# A nanobody against a ThiS family protein

A surface made of strands and glycine-rich loops poses a mixed chemical problem: aromatic and aliphatic side chains need covering, exposed backbone needs hydrogen-bond partners, and a lysine must be accommodated among them. The target here is such a surface, on a ThiS family protein from Desulfonatronum, and the binder is a nanobody. Every structure and outcome below comes from computation rather than experiment.

Target sequence: MLLEVKCYATLSKFQPTENEFHLGPHPMMRDLIAFLRIAEGEVKISFANGVVVGPDYELQEGDRIGLFPAVGGG

Starting nanobody: QVQLQESGGGLVQAGGSLRLSCAASGSISSDYMTTWYRQAPGKQREWVATMDSDGEIYYASSVEGRFTLSRDNAKNTVYLQMNSLKPEDTAVYYCNLDDDDGDYWGQGTQVTVSS

Predicted starting complex, target first:
């Protein structure tokens, strides 16, 4: 699955170097977050194509994904 | 507890400007993140802009170059300066404040941009 992922602020240390992800069938936002090795409590905002989405959002081919951290971005 | 009050919304012609305010009352920690979202009728909520706890500012591509986020710590208030407004910017704008103790939302302020 091809995704354009941007990890913002303190999550930038998890920024992937590739655009192709192997997340199994019908992957959700939580599956991407886990694949990137980000604890779910560290993500405050997730969005797809500019729209705020939840962890149960089913990822679509070509999605533009943004992740912002929870407070503590020190 | 923290309460947020948005203000500054209204009706404006395309090309005009508005400044939204998000004033926080109550006890907030010194480290907080402020986010503006917007939601038009029948559409999903969109991310607009975020100032993180370090003061770094991020904008959605749809508003970058037109909107400016700023903070007045003495008043515990965050401002969204909106310039070159377009009809597509019409929405209810919500502010969100996230600190160590909680996640707080305002009630929203309506922005309407007419052609």
């Amino acid at each position: 699955m091809l995704l354009e992922v941007k990890c913002y602020a303190t999550l930038s240390k998890f920024q992937p170097t590739e655009n192709e992800f192997h997340l199994g069938p019908h992957p959700m936002m939580r599956d991407l977050i886990a694949f990137l090795r980000i604890a779910e409590g560290e993500v405050k905002i997730s969005f797809a194509n500019g729209v705020v989405v939840g962890p149960d959002y089913e990822l679509q081919e070509g999605d533009r994904i943004g992740l912002f951290p929870a407070v503590g971005g020190g | 507890q923290v309460q947020l009050q948005e203000s500054g919304g209204g009706l404006v012609q395309a090309g005009g400007s508005l400044r939204l305010s998000c004033a926080a009352s109550g006890s907030i920690s010194s480290d907080y993140m402020t986010t503006w979202y917007r939601q038009a009728p029948g559409k999903q909520r969109e991310w607009v802009a975020t100032m993180d706890s370090d003061g770094e500012i991020y904008y959605a591509s749809s508003v970058e170059g037109r909107f400016t986020l700023s903070r007045d710590n003495a008043k515990n208030t965050v401002y969204l300066q909106m310039n070159s407004l377009k009809p597509e910017d019409t929405a209810v704008y919500y502010c969100n404040l996230d600190d160590d103790d909680g996640d707080y939302w305002g009630q929203g302020t309506q922005v309407t941009v007419s052609s």

Residues are numbered sequentially along each chain, without an antibody scheme. Each variant is built on the incumbent, the best design so far, and compared with it.

At the start, the binder's framework meets the target's Phe47, Gly50, Val51, Val52 and Phe68. Its CDR2 lies against Tyr8, Ala9 and Phe68, while CDR1 and CDR3 converge on Lys44.

## CDR3 at Lys44, CDR2 at Pro69

The first mutation, D103P, replaces a CDR3 aspartate that forms a salt bridge with the target's Lys44. The modelled interface deteriorates sharply, and no reliable pose emerges. Proline removes the charge and also constrains the backbone, so either effect could be responsible.

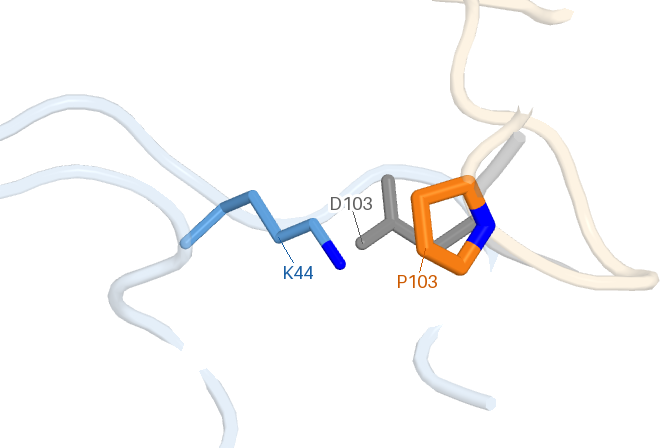
D103P beside the target's Lys44, with the old side chain in gray, the new one in orange and target residues in blue. Throughout, dashed lines are the polar contacts of just the one model drawn; the text counts only contacts that most of the models share.

D52Y alters a CDR2 aspartate that only grazes the target's Ala9. Computed binding goes up, and the variant becomes the incumbent. Tyr52 packs against the target's Ala9, Phe68, Pro69 and Val71 and hydrogen-bonds to the Pro69 backbone, although the binder's Asp98 loses contact with Val71. Tyrosine probably suits this spot because it offers a nonpolar ring with a polar tip.

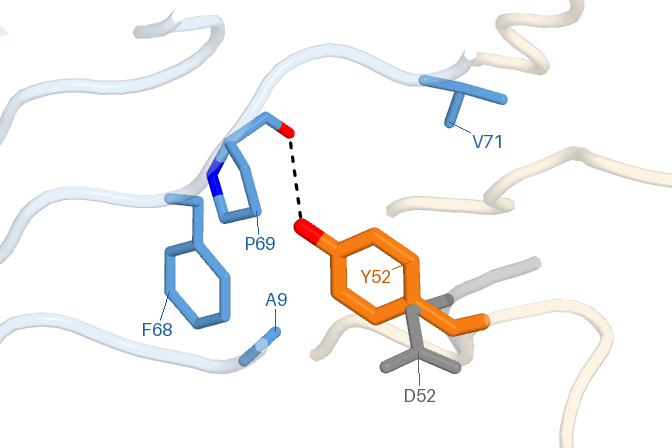
D52Y with the target's Ala9, Phe68, Pro69 and Val71.

Y52V and D103F together replace that tyrosine and the aspartate paired with Lys44. The variant comes out far behind in the prediction, without a dependable pose. Valine lacks tyrosine's reach and phenylalanine cannot form a salt bridge, but their shares of the loss cannot be separated.

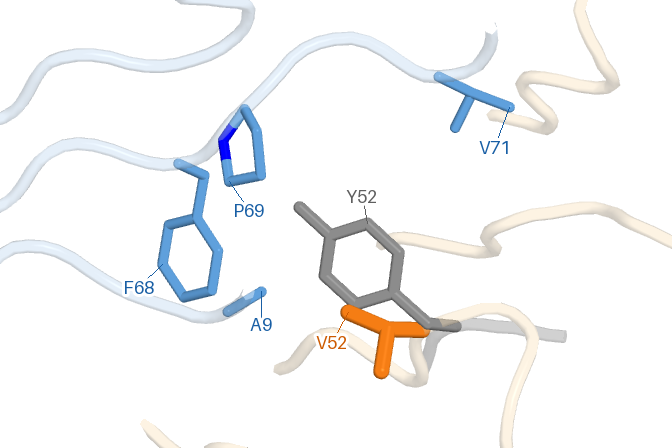
Y52V, overlaid on the earlier pose, with the target's Ala9, Phe68, Pro69 and Val71.

Another pair, Y52W and D98W, puts tryptophan in place of the tyrosine at Pro69 and of a CDR3 aspartate resting on Lys44. Computed binding drops steeply, and the binder cannot be placed with confidence. Crowding is plausible, though either large ring might cause it.

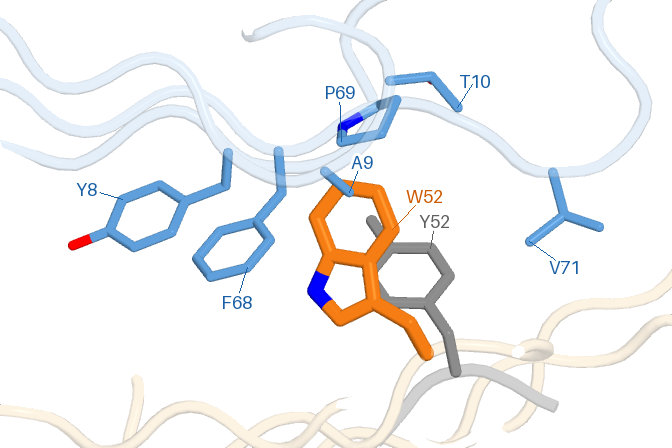
Y52W, overlaid on the earlier pose, with the target's Tyr8, Ala9, Thr10, Phe68, Pro69 and Val71.

## Around Ile45, Phe68 and Val71

In CDR1, M33I changes a methionine that touches the target's Lys44, Ile45 and Val71. The modelled interface deteriorates badly, leaving no trustworthy pose. Both side chains are hydrophobic, so shape is the likely issue: flexible methionine may thread between neighbours where branched isoleucine cannot.

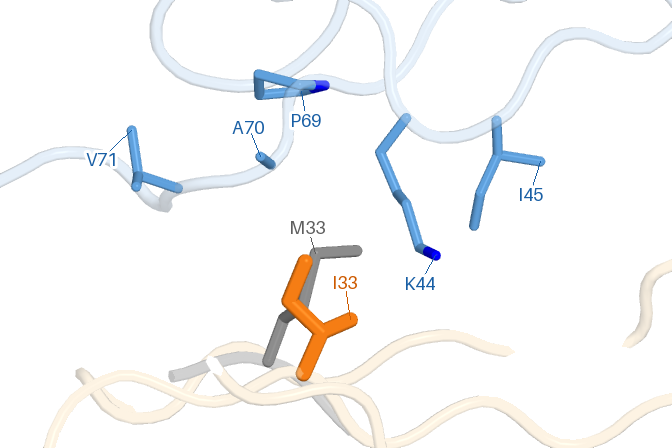
M33I with the target's Lys44, Ile45, Pro69, Ala70 and Val71.

T50I and I57K arrive together in CDR2, where Thr50 touches the target's Phe68 and Ile57 has no lasting target contact. This variant comes out ahead in the prediction, and both mutations are carried forward. Ile50 reaches Phe47 as well as Phe68, Lys57 makes no steady contact either, and the binder's Glu46 and Trp47 gain packing on the target's Gly50. A more hydrophobic residue beside two phenylalanines is a reasonable explanation, but neither mutation is tested alone.

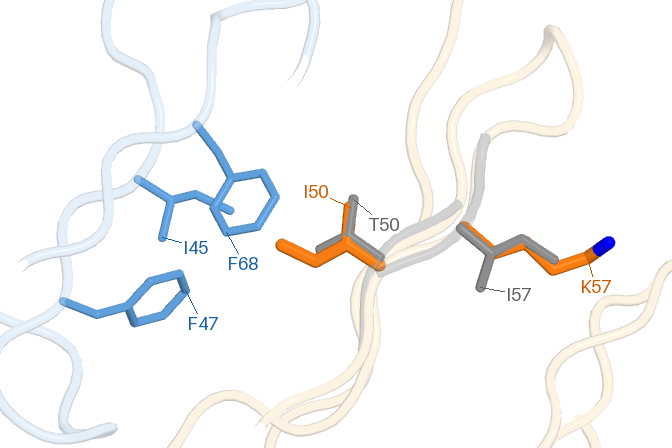
T50I and I57K, with the target's Ile45, Phe47 and Phe68.

Y52F removes only the hydroxyl from the binder's tyrosine, which now packs on Ala9, Pro69 and Val71 and retains its bond to the Pro69 backbone. Computed binding goes down heavily, with no convincing pose. Since the ring remains, the comparison suggests that the hydroxyl's hydrogen bond helps fix the binder in place.

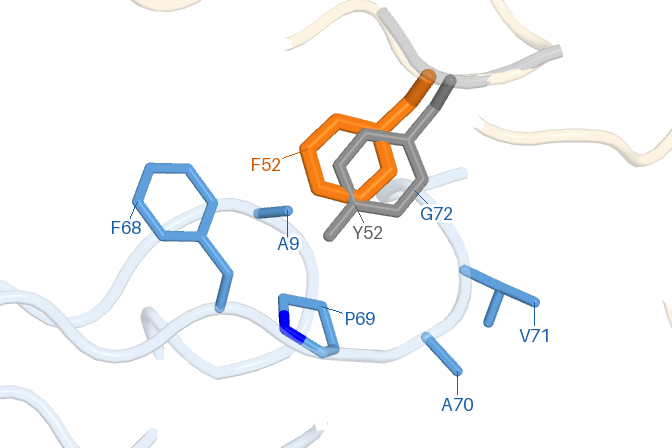
Y52F with the target's Ala9, Phe68, Pro69, Ala70, Val71 and Gly72.

Y52L replaces the same tyrosine, accompanied by D100S at a CDR3 aspartate that brushes the target's Val71 and Gly72. The pair falls far behind in the prediction. Leu52 touches only Gly72, and Ser100 has no steady partner. The binder's Met33 trades Val71 for Ile45 and Asp54 gains Gly72, while Asp31 and Arg45 lose hydrogen bonds to the target's backbone. The interface appears to shift, although this variant cannot assign the cause to one mutation.

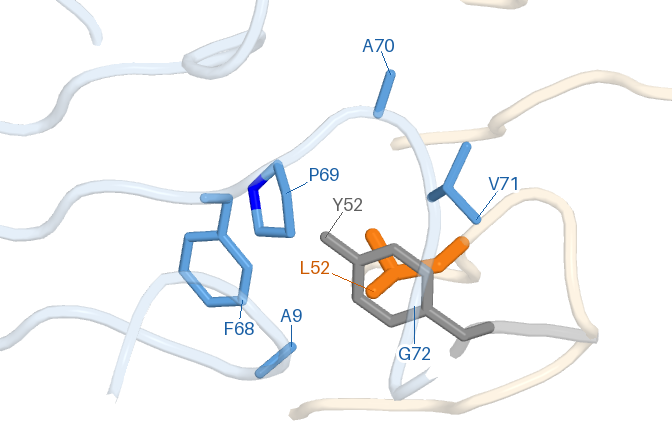
Y52L with the target's Ala9, Phe68, Pro69, Ala70, Val71 and Gly72.

## CDR1 and CDR3 along the target's strand and tail

D31N neutralizes a CDR1 aspartate that hydrogen-bonds to the backbone of the target's Gly72. Computed binding is essentially unchanged, and the incumbent stays. Asn31 bonds to the Val71 backbone instead and packs on that residue. One polar contact seems to substitute for another, with little need for the charge.

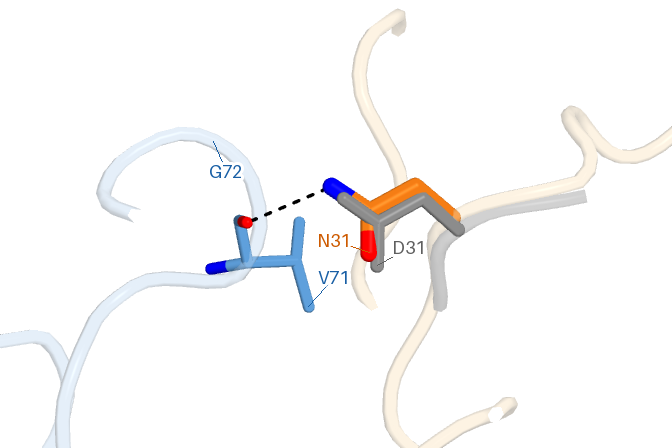
D31N with the target's Val71 and Gly72.

T35P changes a CDR1 threonine that scarcely reaches the target's Ile45. The modelled interface deteriorates. Pro35 and the binder's Met33 both pack on Ile45, but Glu46 leaves Gly50 and Asp103 loses its salt bridge to Lys44. Proline may distort the binder's strand enough to outweigh the local gain.

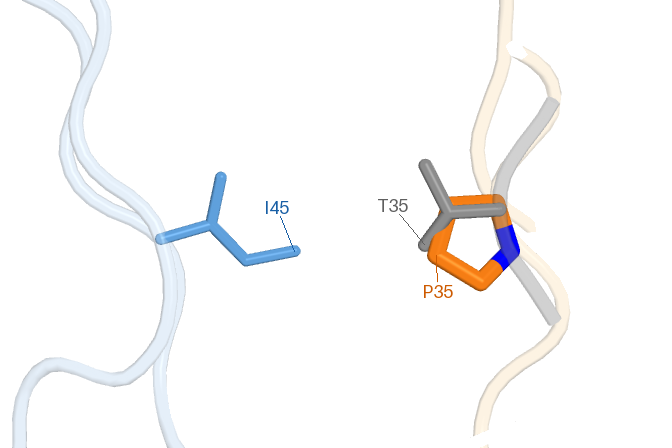
T35P with the target's Ile45.

D98L replaces the CDR3 aspartate that packs on the target's Lys44 and, in the incumbent, also forms a salt bridge with it. The modelled interface improves, making this the new incumbent. Leu98 packs on Lys44 and Ile45; the binder's Met33 gains Ile45, Tyr37 gains Phe47 and Trp47 gains Tyr8. Both salt bridges to Lys44 disappear, as do the hydrogen bonds from the binder's Asp31 and Arg45.

Lysine has a long hydrocarbon stem, and covering it together with Ile45 apparently outweighs charge pairing. Leucine may fit where the tryptophan tried earlier is too bulky. The result also suggests that D103P costs more than a salt bridge alone.

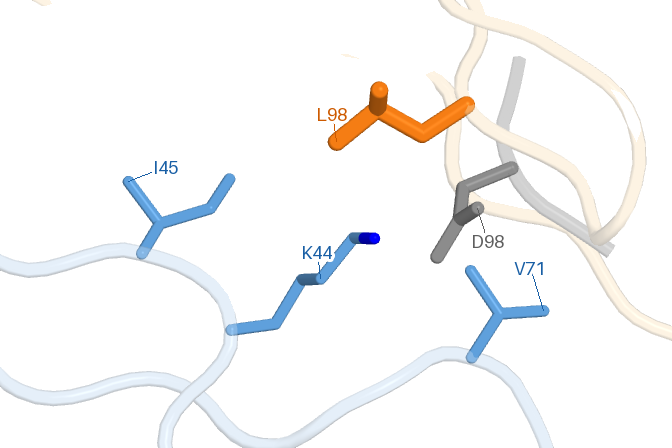
D98L with the target's Lys44, Ile45 and Val71.

D31I makes a hydrophobic substitution at the CDR1 aspartate, which now packs on the target's Val71 and Gly72. The variant comes out behind in the prediction. Ile31 holds no steady contact with the target. Given the neutral result with asparagine, a small polar group probably suits this exposed backbone better.

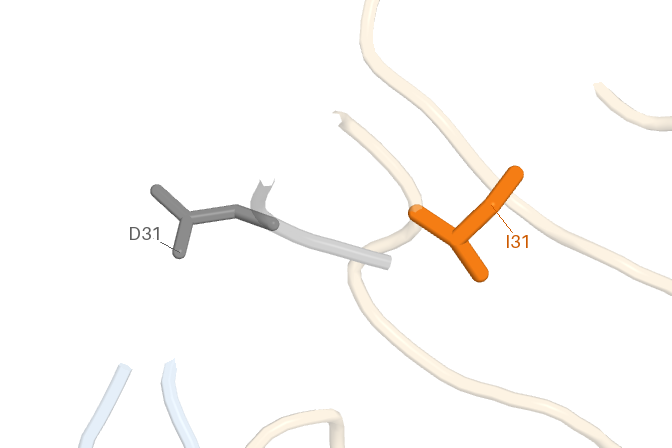
D31I, with the old binder overlaid on the new pose and no target residue near enough to draw.

## CDR2 over Tyr8, Ala9 and Phe68

Y52L is now made alone, replacing a tyrosine that packs on the target's Ala9, Phe68 and Pro69 and bonds to the Pro69 backbone. Computed binding falls a long way. Leu52 lies against Val71 and Gly72 instead, while the binder's Asp31 loses Val71 and Trp47 loses Tyr8. Leucine alone is therefore enough for a large loss, consistent with a site that needs both tyrosine's length and its hydroxyl.

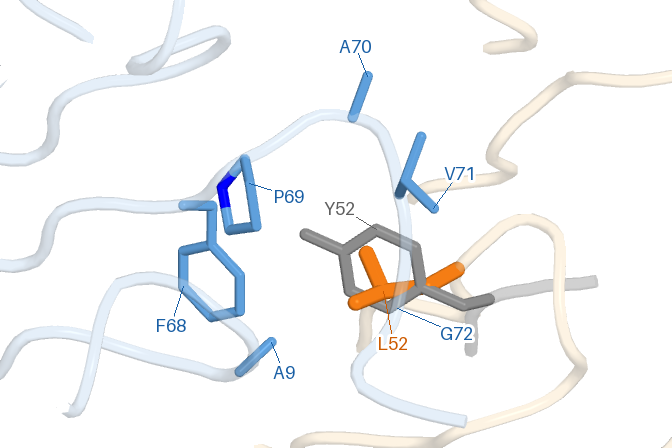
Y52L with the target's Ala9, Phe68, Pro69, Ala70, Val71 and Gly72.

Y58W enlarges another CDR2 tyrosine, which rests on the target's Tyr8, Ala9 and Phe68. The modelled interface deteriorates greatly. Trp58 keeps all of those partners, and the binder's Glu56 gains Gly73 while Trp47 loses Tyr8. These modest changes do not explain so large a drop.

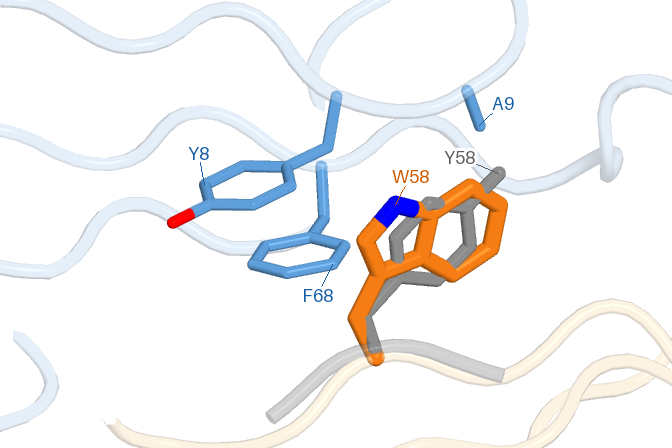
Y58W with the target's Tyr8, Ala9 and Phe68.

Y58I offers the same target residues a smaller, aliphatic side chain. It lands far behind in the prediction. Ile58 keeps Tyr8 and Phe68 but misses Ala9. Elsewhere, the binder's Asp31 loses Val71, Trp47 loses Tyr8 and Tyr52 loses Phe68, suggesting that Tyr58 helps seat its neighbours.

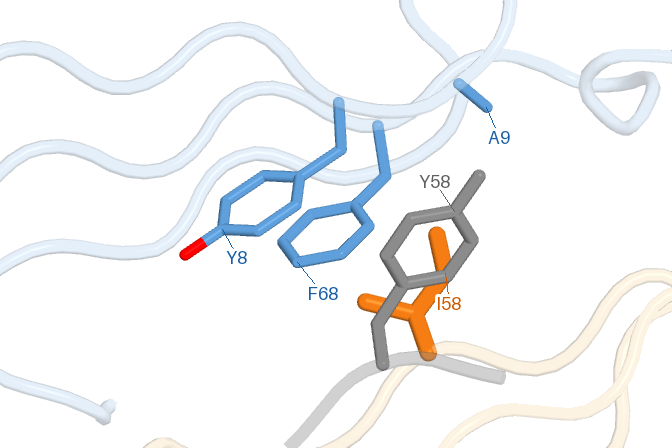
Y58I with the target's Tyr8, Ala9 and Phe68.

Y58R exchanges the tyrosine on this patch for a long cationic residue. Computed binding goes down severely, and no credible pose is found. Charge may be unwelcome here, but the losses with tryptophan and isoleucine point more broadly to a preference for tyrosine's shape.

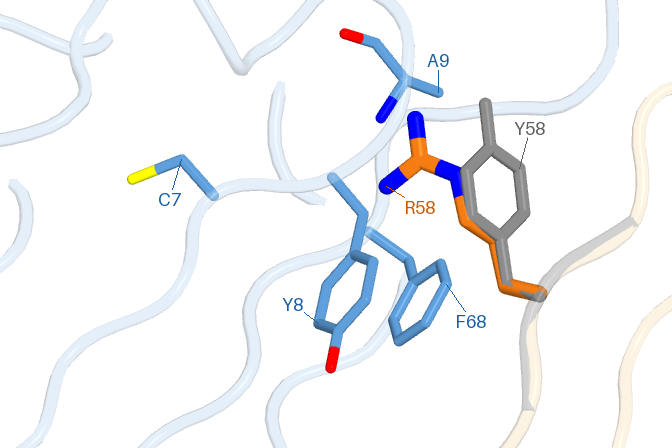
Y58R, overlaid on the earlier pose, with the target's Cys7, Tyr8, Ala9 and Phe68.

## The whole interface

The best design carries T50I, D52Y, I57K and D98L. It comes out far ahead of the starting nanobody in the prediction, with moderate confidence in its modelled interface.

Final nanobody: QVQLQESGGGLVQAGGSLRLSCAASGSISSDYMTTWYRQAPGKQREWVAIMYSDGEKYYASSVEGRFTLSRDNAKNTVYLQMNSLKPEDTAVYYCNLLDDDGDYWGQGTQVTVSS

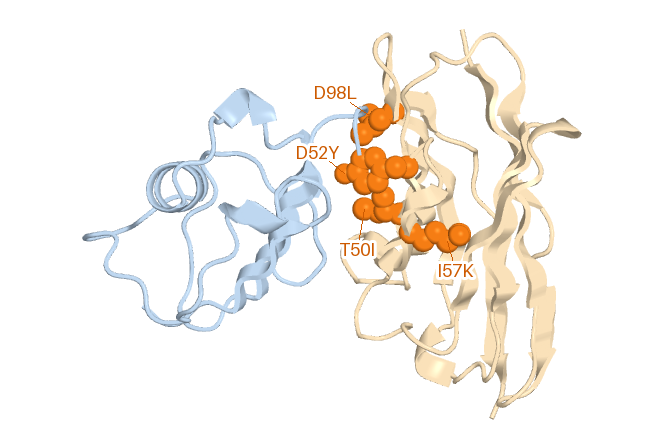
The final complex, with the target in pale blue, the binder in pale orange and side chains that differ from the start as orange spheres.

The predictions favor closely fitted, largely nonpolar coverage of this target, secured by hydrogen bonds to its backbone. At binder position 52 they favor tyrosine, which covers Ala9, Phe68 and Pro69 and bonds to the Pro69 backbone. At 58 they again favor tyrosine, over Tyr8, Ala9 and Phe68.

Around the target's Lys44 and Ile45, the preferred side chains are leucine at 98 and flexible methionine at 33. Isoleucine at 50 appears to suit Phe47 and Phe68, though its benefit is not separated from that of Lys57. Position 31 does best with a small polar residue near Val71 and Gly72. The binder's Tyr37, Gln44, Glu46 and Trp47 supply the framework contacts, including a backbone hydrogen bond from Trp47 to Gly50, but are untested by mutation.

The predictions disfavor replacing either CDR2 tyrosine, even with another aromatic residue, as well as isoleucine at 31 or 33 and proline at 35 or 103.